How can a small protein grip a surface where aromatic rings and nonpolar side chains lie among carboxylates and exposed backbone? Burying carbon is favorable, but each polar group stripped of water needs a new partner. That is the problem posed by our target, 50S ribosomal protein L7/L12 from the Terrabacteria group.

Target sequence: MNKILNLLGLAKKARKLVLGTDTSVAMLKSNKLTLLVIATDASDSTYDKLEKKAYFYQVPVMYKFTTEELSNALGVNQVKVIGITDAGFASAILKEVERGDF

Starting minibinder, 85 residues: SSYEEAGVTEEEAKELFELAKELGKKLQKEQGTPGQIKITSKIDPKLVIRIGWTKEGIPNAAPNRPPTKEEAEDLIKLIREKLSQ

Modelled complex:
């Protein structure tokens, strides 16, 4: 299992993430997101809605995994957008991104 | 890998990702803020590679689907052109 995907699974188990575009936007506006994860195969409309808001609220965006990969890691159906709500998980995930583990 | 299944060598895949990340670092230094760009393939306009960077300068890049060998070579060329600007 990829280390980033494992961290996402752990964050879900710890109740430190939210799922879906609308919920993630609400959490962005409430300053409750620490990292936004978007599936690589999400639509341009999804990216347009989320990236500008994430930039405005200074929340980093990560994209590496497809809908299938994210959904399998979380044990859910068809998730394209994940909002991380915990700074510790966000930091751990971003460290793995920085290591270039691709 | 999915890149190898599309006919892209491991070396070509590494080149694409390293150049994309290099461009992300360059743009972060030039713009001084977190940001992102989208580079659209000249071969298939549905193929894009997104290149983002954090306020700390951590780059992240991924295409929305695995490119073919020709598409990967084209994306590499486009990224190199932007790096030279």
């Amino acid at each position: 299992m990829n280390k980033i995907l494992n961290l996402l699974g752990l964050a879900k188990k710890a109740r430190k993430l939210v799922l879906g575009t609308d919920t993630s936007v609400a959490m962005l506006k409430s300053n409750k997101l620490t990292l936004l994860v978007i599936a690589t195969d999400a639509s341009d409309s999804t990216y347009d809605k989320l990236e500008k808001k994430a930039y405005f609220y200074q929340v980093p965006v990560m994209y590496k995994f497809t809908t299938e990969e994210l959904s399998n890691a979380l044990g859910v159906n068809q998730v394209k957008v994940i909002g991380i709500t915990d700074a510790g998980f966000a930091s751990a995930i971003l460290k793995e991104v920085e290591r270039g583990d691709f | 890998s999915s890149y190898e299944e599309a006919g892209v060598t491991e070396e070509e895949a590494k080149e694409l990702f390293e150049l994309a990340k290099e461009l992300g670092k360059k743009l972060q230094k030039e713009q001084g803020t977190p940001g992102q760009i989208k580079i659209t393939s000249k071969i298939d306009p549905k193929l894009v590679i997104r290149i983002g960077w954090t306020k700390e300068g951590i780059p992240n890049a991924a295409p929305n689907r695995p490119p073919t060998k020709e598409e990967a070579e084209d994306l590499i060329k486009l990224i190199r052109e932007k790096l030279s600007q």

Every structure and every effect on binding described here comes from computation, and none from measurement. Each mutant is built from and compared with the baseline, the best design so far. Residues belong to the binder unless identified as the target's.

## Mutant 1: strand 3

What do you expect from I58K/N60V/A62Q?

Prediction: The mutant ranks far worse. Asn60 hydrogen-bonds to the backbone of target Tyr63, which valine's side chain cannot do. That loss may contribute, but no reliable bound structure emerges, so the new contacts are unknown.

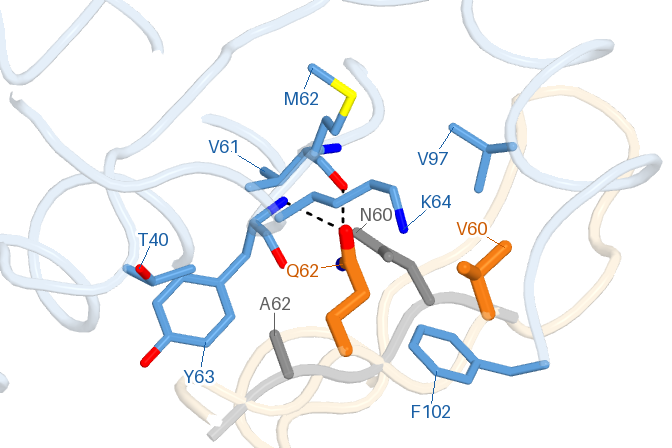
A62Q and N60V near target Met62, Tyr63 and Val97, with old side chains gray, new ones orange and target residues blue. Throughout, dashed lines are the polar contacts of just the one model drawn; the discussion ignores those that don't recur across predictions.

## Mutant 2: aliphatic groups

Does P34L/T54V/A62L help or hurt?

Prediction: Computed binding drops sharply, leaving the binder's placement uncertain. In the baseline, Thr54 rests against target Pro60 and Ala62 against target Tyr63. Leucine may crowd that ring, though no substitution is tested alone.

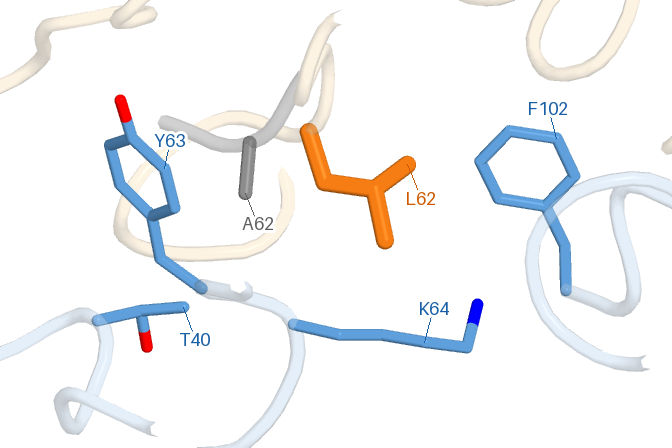
A62L beside target Tyr63 and Lys64.

## Mutant 3: trimming strand 3

How about E10K/I58T/A62G?

Prediction: It ranks worse. Ile58 lies against target Glu98, while Glu10 has no lasting partner. Trimming Ile58 and Ala62 plausibly sacrifices packing, but the new geometry is unreliable.

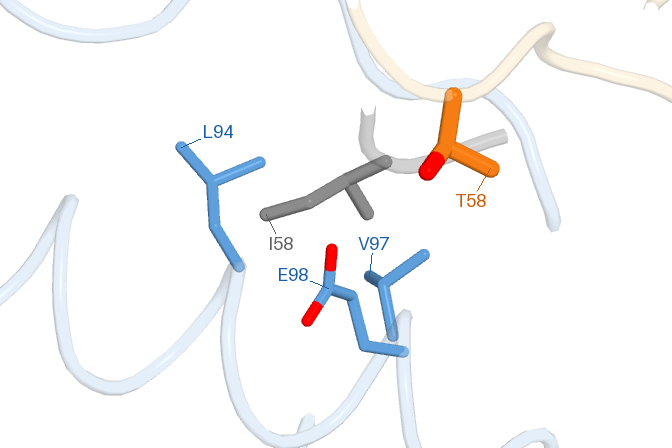
I58T near target Leu94, Val97 and Glu98.

## Mutant 4: added lysines

Where does I39L/E56K/N60K land?

Prediction: Far below the baseline, with no settled binding mode. Of these positions, only Asn60 steadily touches the target, making its lost hydrogen bond the natural suspect.

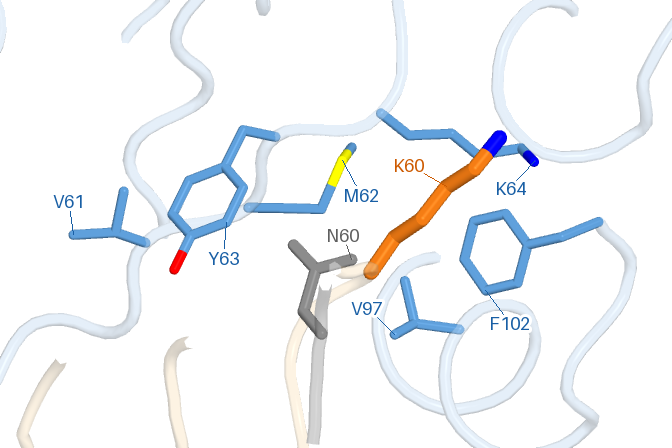
N60K overlaid on the baseline pose near target Met62 and Tyr63.

## Mutant 5: across the strands

What follows from Q36M/R50K/N60Q?

Prediction: The complex is predicted to be greatly destabilized. Arg50, on strand 2, forms a salt bridge with target Asp44 and contacts target Tyr47 and Tyr63. Lysine keeps the charge and Gln60 keeps an amide, so exact shape may matter, although neither can be placed confidently.

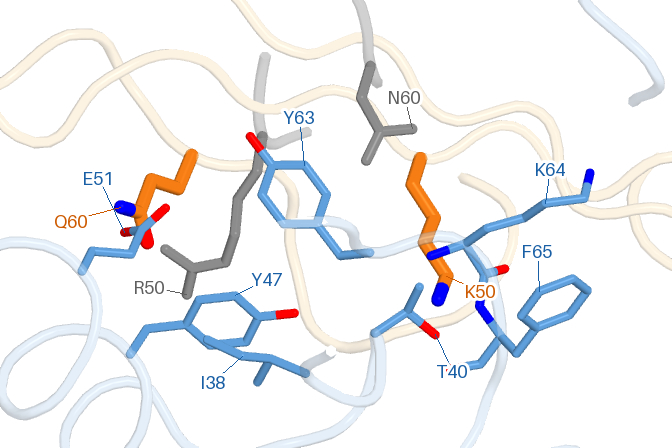
R50K and N60Q superimposed on the baseline pose near target Tyr47 and Tyr63.

## Mutant 6: rearranged charges

Which way does K38I/R50E/P59K move things?

Prediction: Computed binding goes down steeply, without a dependable structure. Lys38 and Arg50 both pair with target Asp44. Isoleucine cannot form that salt bridge, and glutamate would probably repel the aspartate.

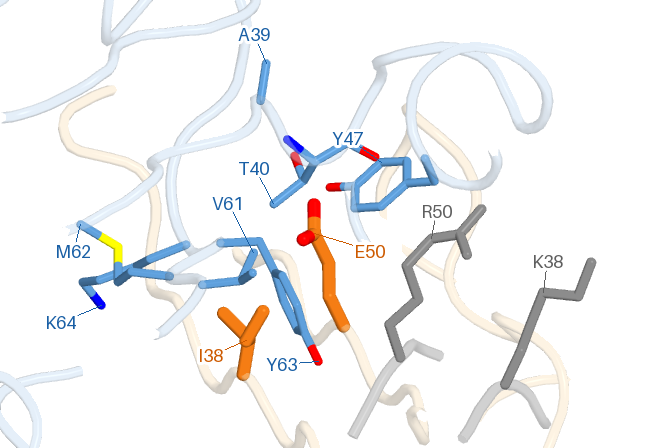
R50E and K38I on the baseline pose near target Tyr47 and Tyr63.

## Mutant 7: loops and strand 2

How does P34G/I51T/N64W fare?

Prediction: It ranks much worse and has no clear docking position. The original residues only graze the target, so their contacts do not explain the drop.

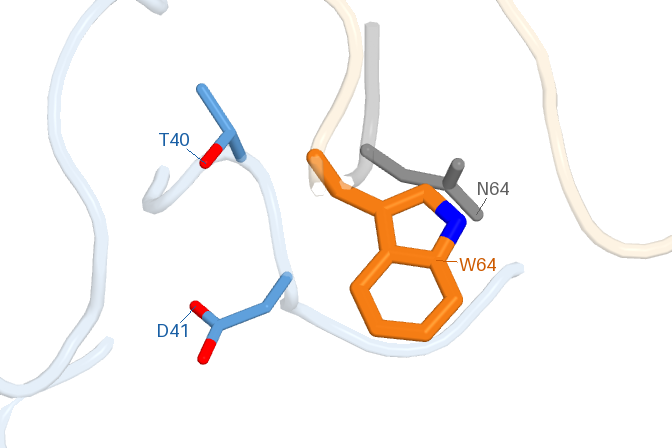
N64W overlaid on the baseline pose beside target Thr40 and Asp41.

## Mutant 8: methionines

What would Q31M/Q36M/I58T do?

Prediction: The mutant is expected to bind far more weakly, in an uncertain orientation. Gln36, on strand 1, meets target Glu51, where an amide may suit better than methionine. Shortening Ile58 could also contribute.

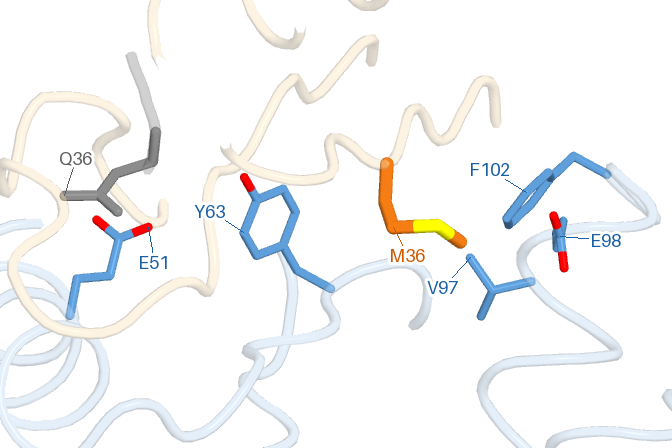
Q36M on the baseline pose with target Glu51 and Tyr63.

## Mutant 9: acids and a ring

And R50E/N60F/A61E?

Prediction: Computed binding falls a long way. The complex is poorly defined, but these side chains can preserve neither Arg50's salt bridge nor Asn60's hydrogen bond, a likely cost.

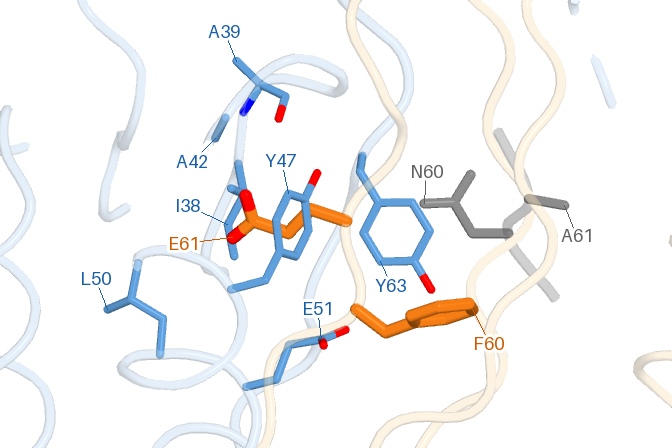
N60F and A61E superimposed on the baseline pose with target Tyr47, Glu51 and Tyr63.

## Mutant 10: valines and tyrosine

Is T33V/G35V/I51Y a gain or a loss?

Prediction: It ranks far worse, with no trustworthy pose. Gly35 just brushes target Tyr55, as Ile51 does target Tyr63. Larger residues might distort the binder's strands, but the contacts cannot tell us.

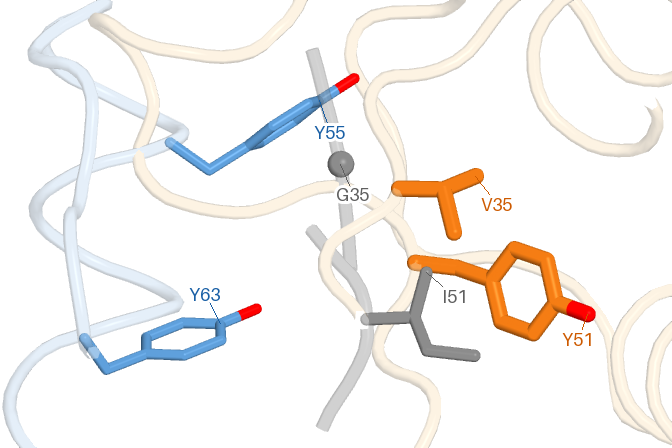
G35V and I51Y on the baseline pose near target Tyr55 and Tyr63.

## Mutant 11: leucines and tyrosine

What happens with T33L/P34Y/A61L?

Prediction: The combination is predicted to destabilize the complex severely. Pro34 skims target Tyr55, Ala61 skims target Tyr63, and Thr33 has no stable contact. With little to lose, added bulk may be responsible, though the new arrangement is unresolved.

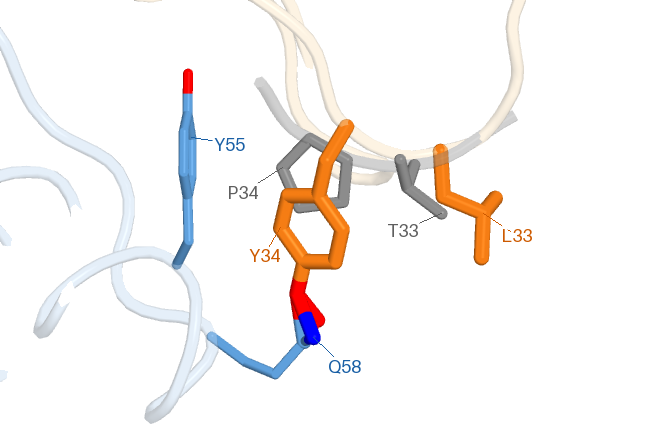
P34Y and T33L beside target Tyr55 and Gln58.

## Mutant 12: charged strands

Where would you rank G35R/Q36K/A62E?

Prediction: Far worse than the baseline. Lys36 could in principle pair with target Glu51, but no credible complex shows this. Putting a carboxylate where Ala62 meets target Tyr63 may be costly.

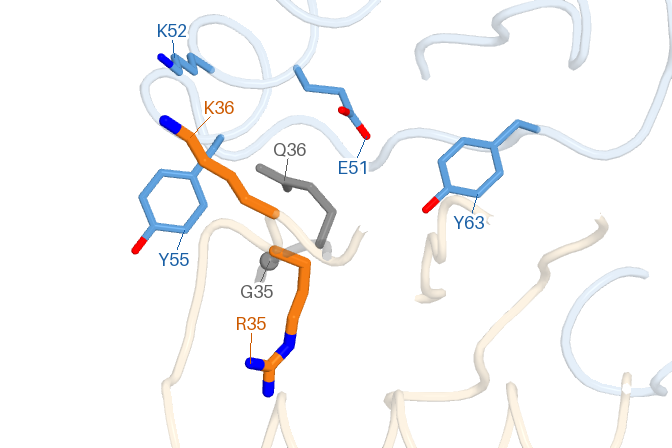
Q36K and G35R overlaid on the baseline pose near target Glu51, Lys52 and Tyr55.

## Mutant 13: helix 1 and a loop

What about S2P/T33R/P34L?

Prediction: This mutant is predicted to bind far more tightly and becomes the baseline. Unlike Thr33, Arg33 engages target Tyr55, lying against it and forming a hydrogen bond. Where Pro34 hardly reaches the target, Leu34 nestles against target Tyr55, Gln58, Val59 and Pro60.

Arginine offers both a broad surface and hydrogen-bond donors, while leucine's branched hydrocarbon suits this largely nonpolar patch. Position 2 makes no steady contact before or after, so the loop pair probably supplies the gain. P34L also appears in mutant 2, so it does not guarantee improvement.

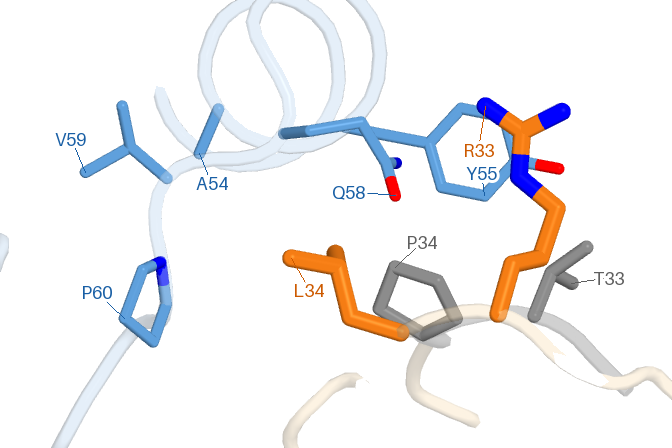
P34L and T33R with target Tyr55, Gln58, Val59 and Pro60.

## Mutant 14: moving a tyrosine

How does Y3M/L34Y/A61R compare?

Prediction: It ranks much worse and cannot be positioned reliably. It replaces both Tyr3, which contacts target Phe102, and the well-packed Leu34. Tyrosine at 34 may fit poorly, consistent with mutant 11, though both mutants also enlarge Ala61.

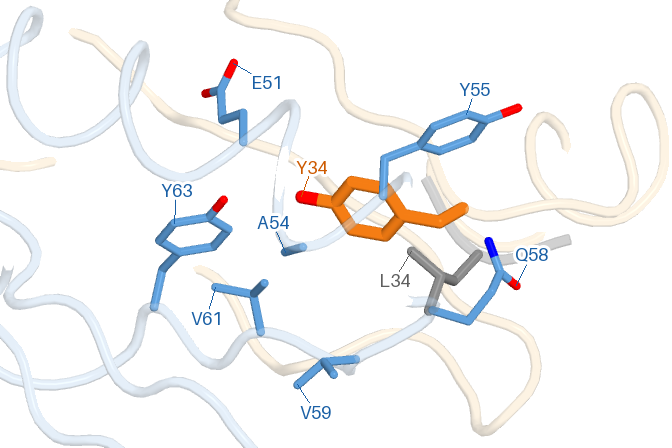
L34Y near target Tyr55, Gln58 and Val59.

## Mutant 15: methyl groups and a charge

What do you make of I37V/G52A/E73K?

Prediction: Computed binding goes up, and all three substitutions join the baseline. Gly52's backbone hydrogen bond to target Tyr63 gives way to Ala52 packing against that residue. Asn60 gains a hydrogen bond to the backbone of target Val61 but stops packing against target Tyr63, and Lys21 loses its bond to the backbone of target Gly100.

Positions 37 and 73 have no persistent target contact in either design. The new methyl may therefore reseat the sheet favorably, although its effect is not isolated.

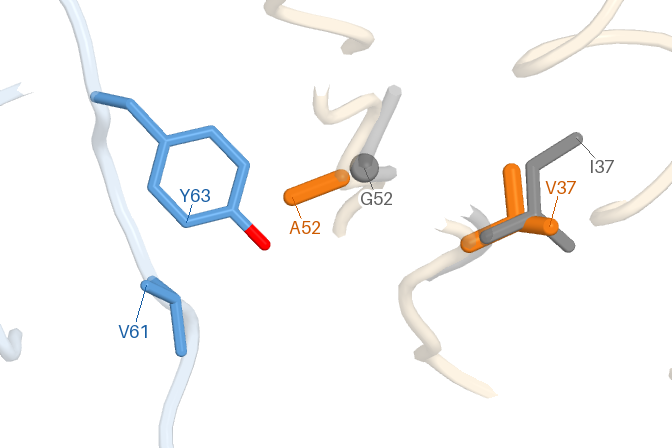
G52A and I37V with target Val61 and Tyr63.

## Mutant 16: helix 2 and strand 2

Does K14H/R50E/I51V raise or lower the ranking?

Prediction: It lowers it greatly, leaving the interface undefined. As in mutants 6 and 9, an acid replaces the arginine that pairs with target Asp44. That is the likeliest cause, since Lys14 and Ile51 offer little direct contact.

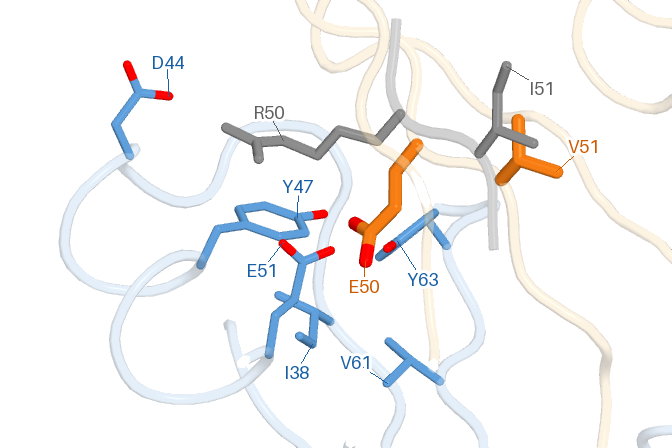
R50E and I51V superimposed on the baseline pose near target Asp44, Tyr47 and Tyr63.

## Mutant 17: nonpolar replacements

What should R33W/I58V/A62I give?

Prediction: Much weaker computed binding, with no convincing pose. In this baseline, Arg33 hydrogen-bonds to both the backbone and side chain of target Tyr55, which tryptophan is unlikely to reproduce. Val58 may also lose packing, and Ile62 may crowd target Tyr63.

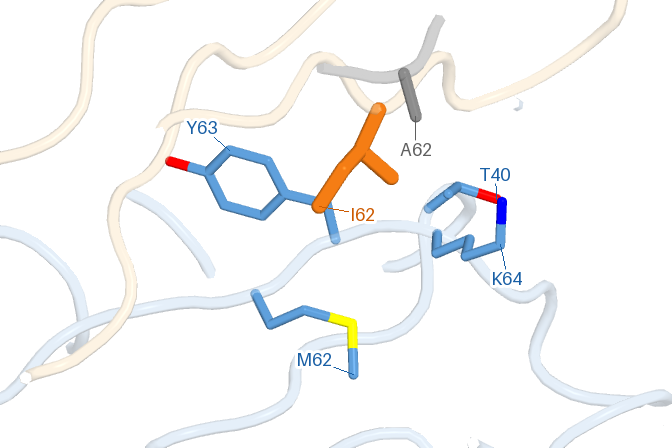
A62I on the baseline pose beside target Tyr63 and Lys64.

## Mutant 18: helix 2 and strand 3

How would you call A13L/F17Y/A61E?

Prediction: It ranks far worse, even though Glu61 gains a salt bridge to target Lys64. Tyr17 preserves Phe17's contact with target Phe102, but Leu13 loses the one Ala13 makes, and Arg33 loses its bond to the backbone of target Tyr55. These losses may outweigh an ion pair that must pay to shed water.

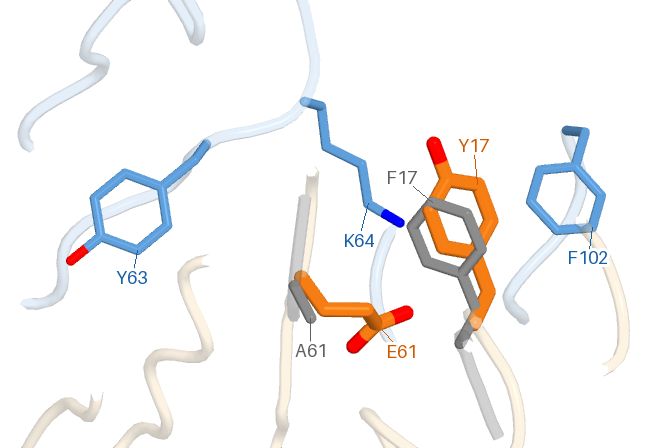
A61E and F17Y with target Tyr63, Lys64 and Phe102.

## What the target wants

The best design is mutant 15, which carries S2P/T33R/P34L/I37V/G52A/E73K. It ranks far better than the start and has a confidently modelled interface.

Final sequence: SPYEEAGVTEEEAKELFELAKELGKKLQKEQGRLGQVKITSKIDPKLVIRIAWTKEGIPNAAPNRPPTKEEAKDLIKLIREKLSQ

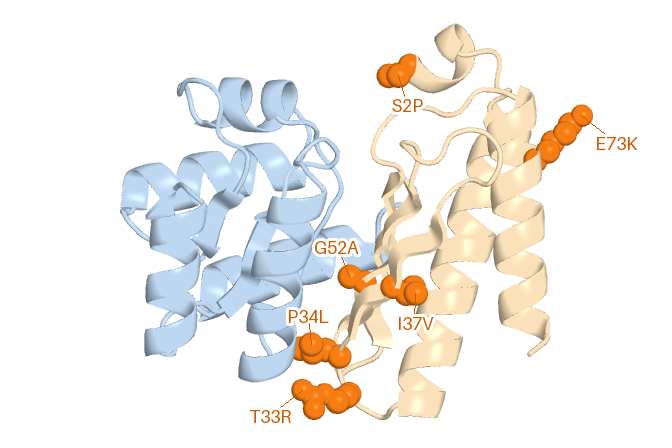
The final complex, with the target pale blue, the binder pale orange and side chains that differ from the start as orange spheres.

The predictions favor a loop with a long hydrogen-bond donor, Arg33, at target Tyr55, and a branched aliphatic residue, Leu34, on the adjoining patch. On the sheet, they favor Arg50 opposite target Asp44, a short amide at Asn60 for the backbone of target Val61 and Tyr63, and small side chains, Ala52 and Ala62, against target Tyr63.

Around this center, Gln36 meets target Glu51, Thr54 covers target Pro60 and Leu94, and Ile58 contacts target Glu98. Ala13 and Phe17 provide a nonpolar surface for target Phe102.

The predictions disfavor an acid at 50, an aromatic ring at 34, replacing Asn60 or Ile58, and enlarging Ala61 or Ala62. Because the substitutions always come in groups, each of these preferences remains an inference.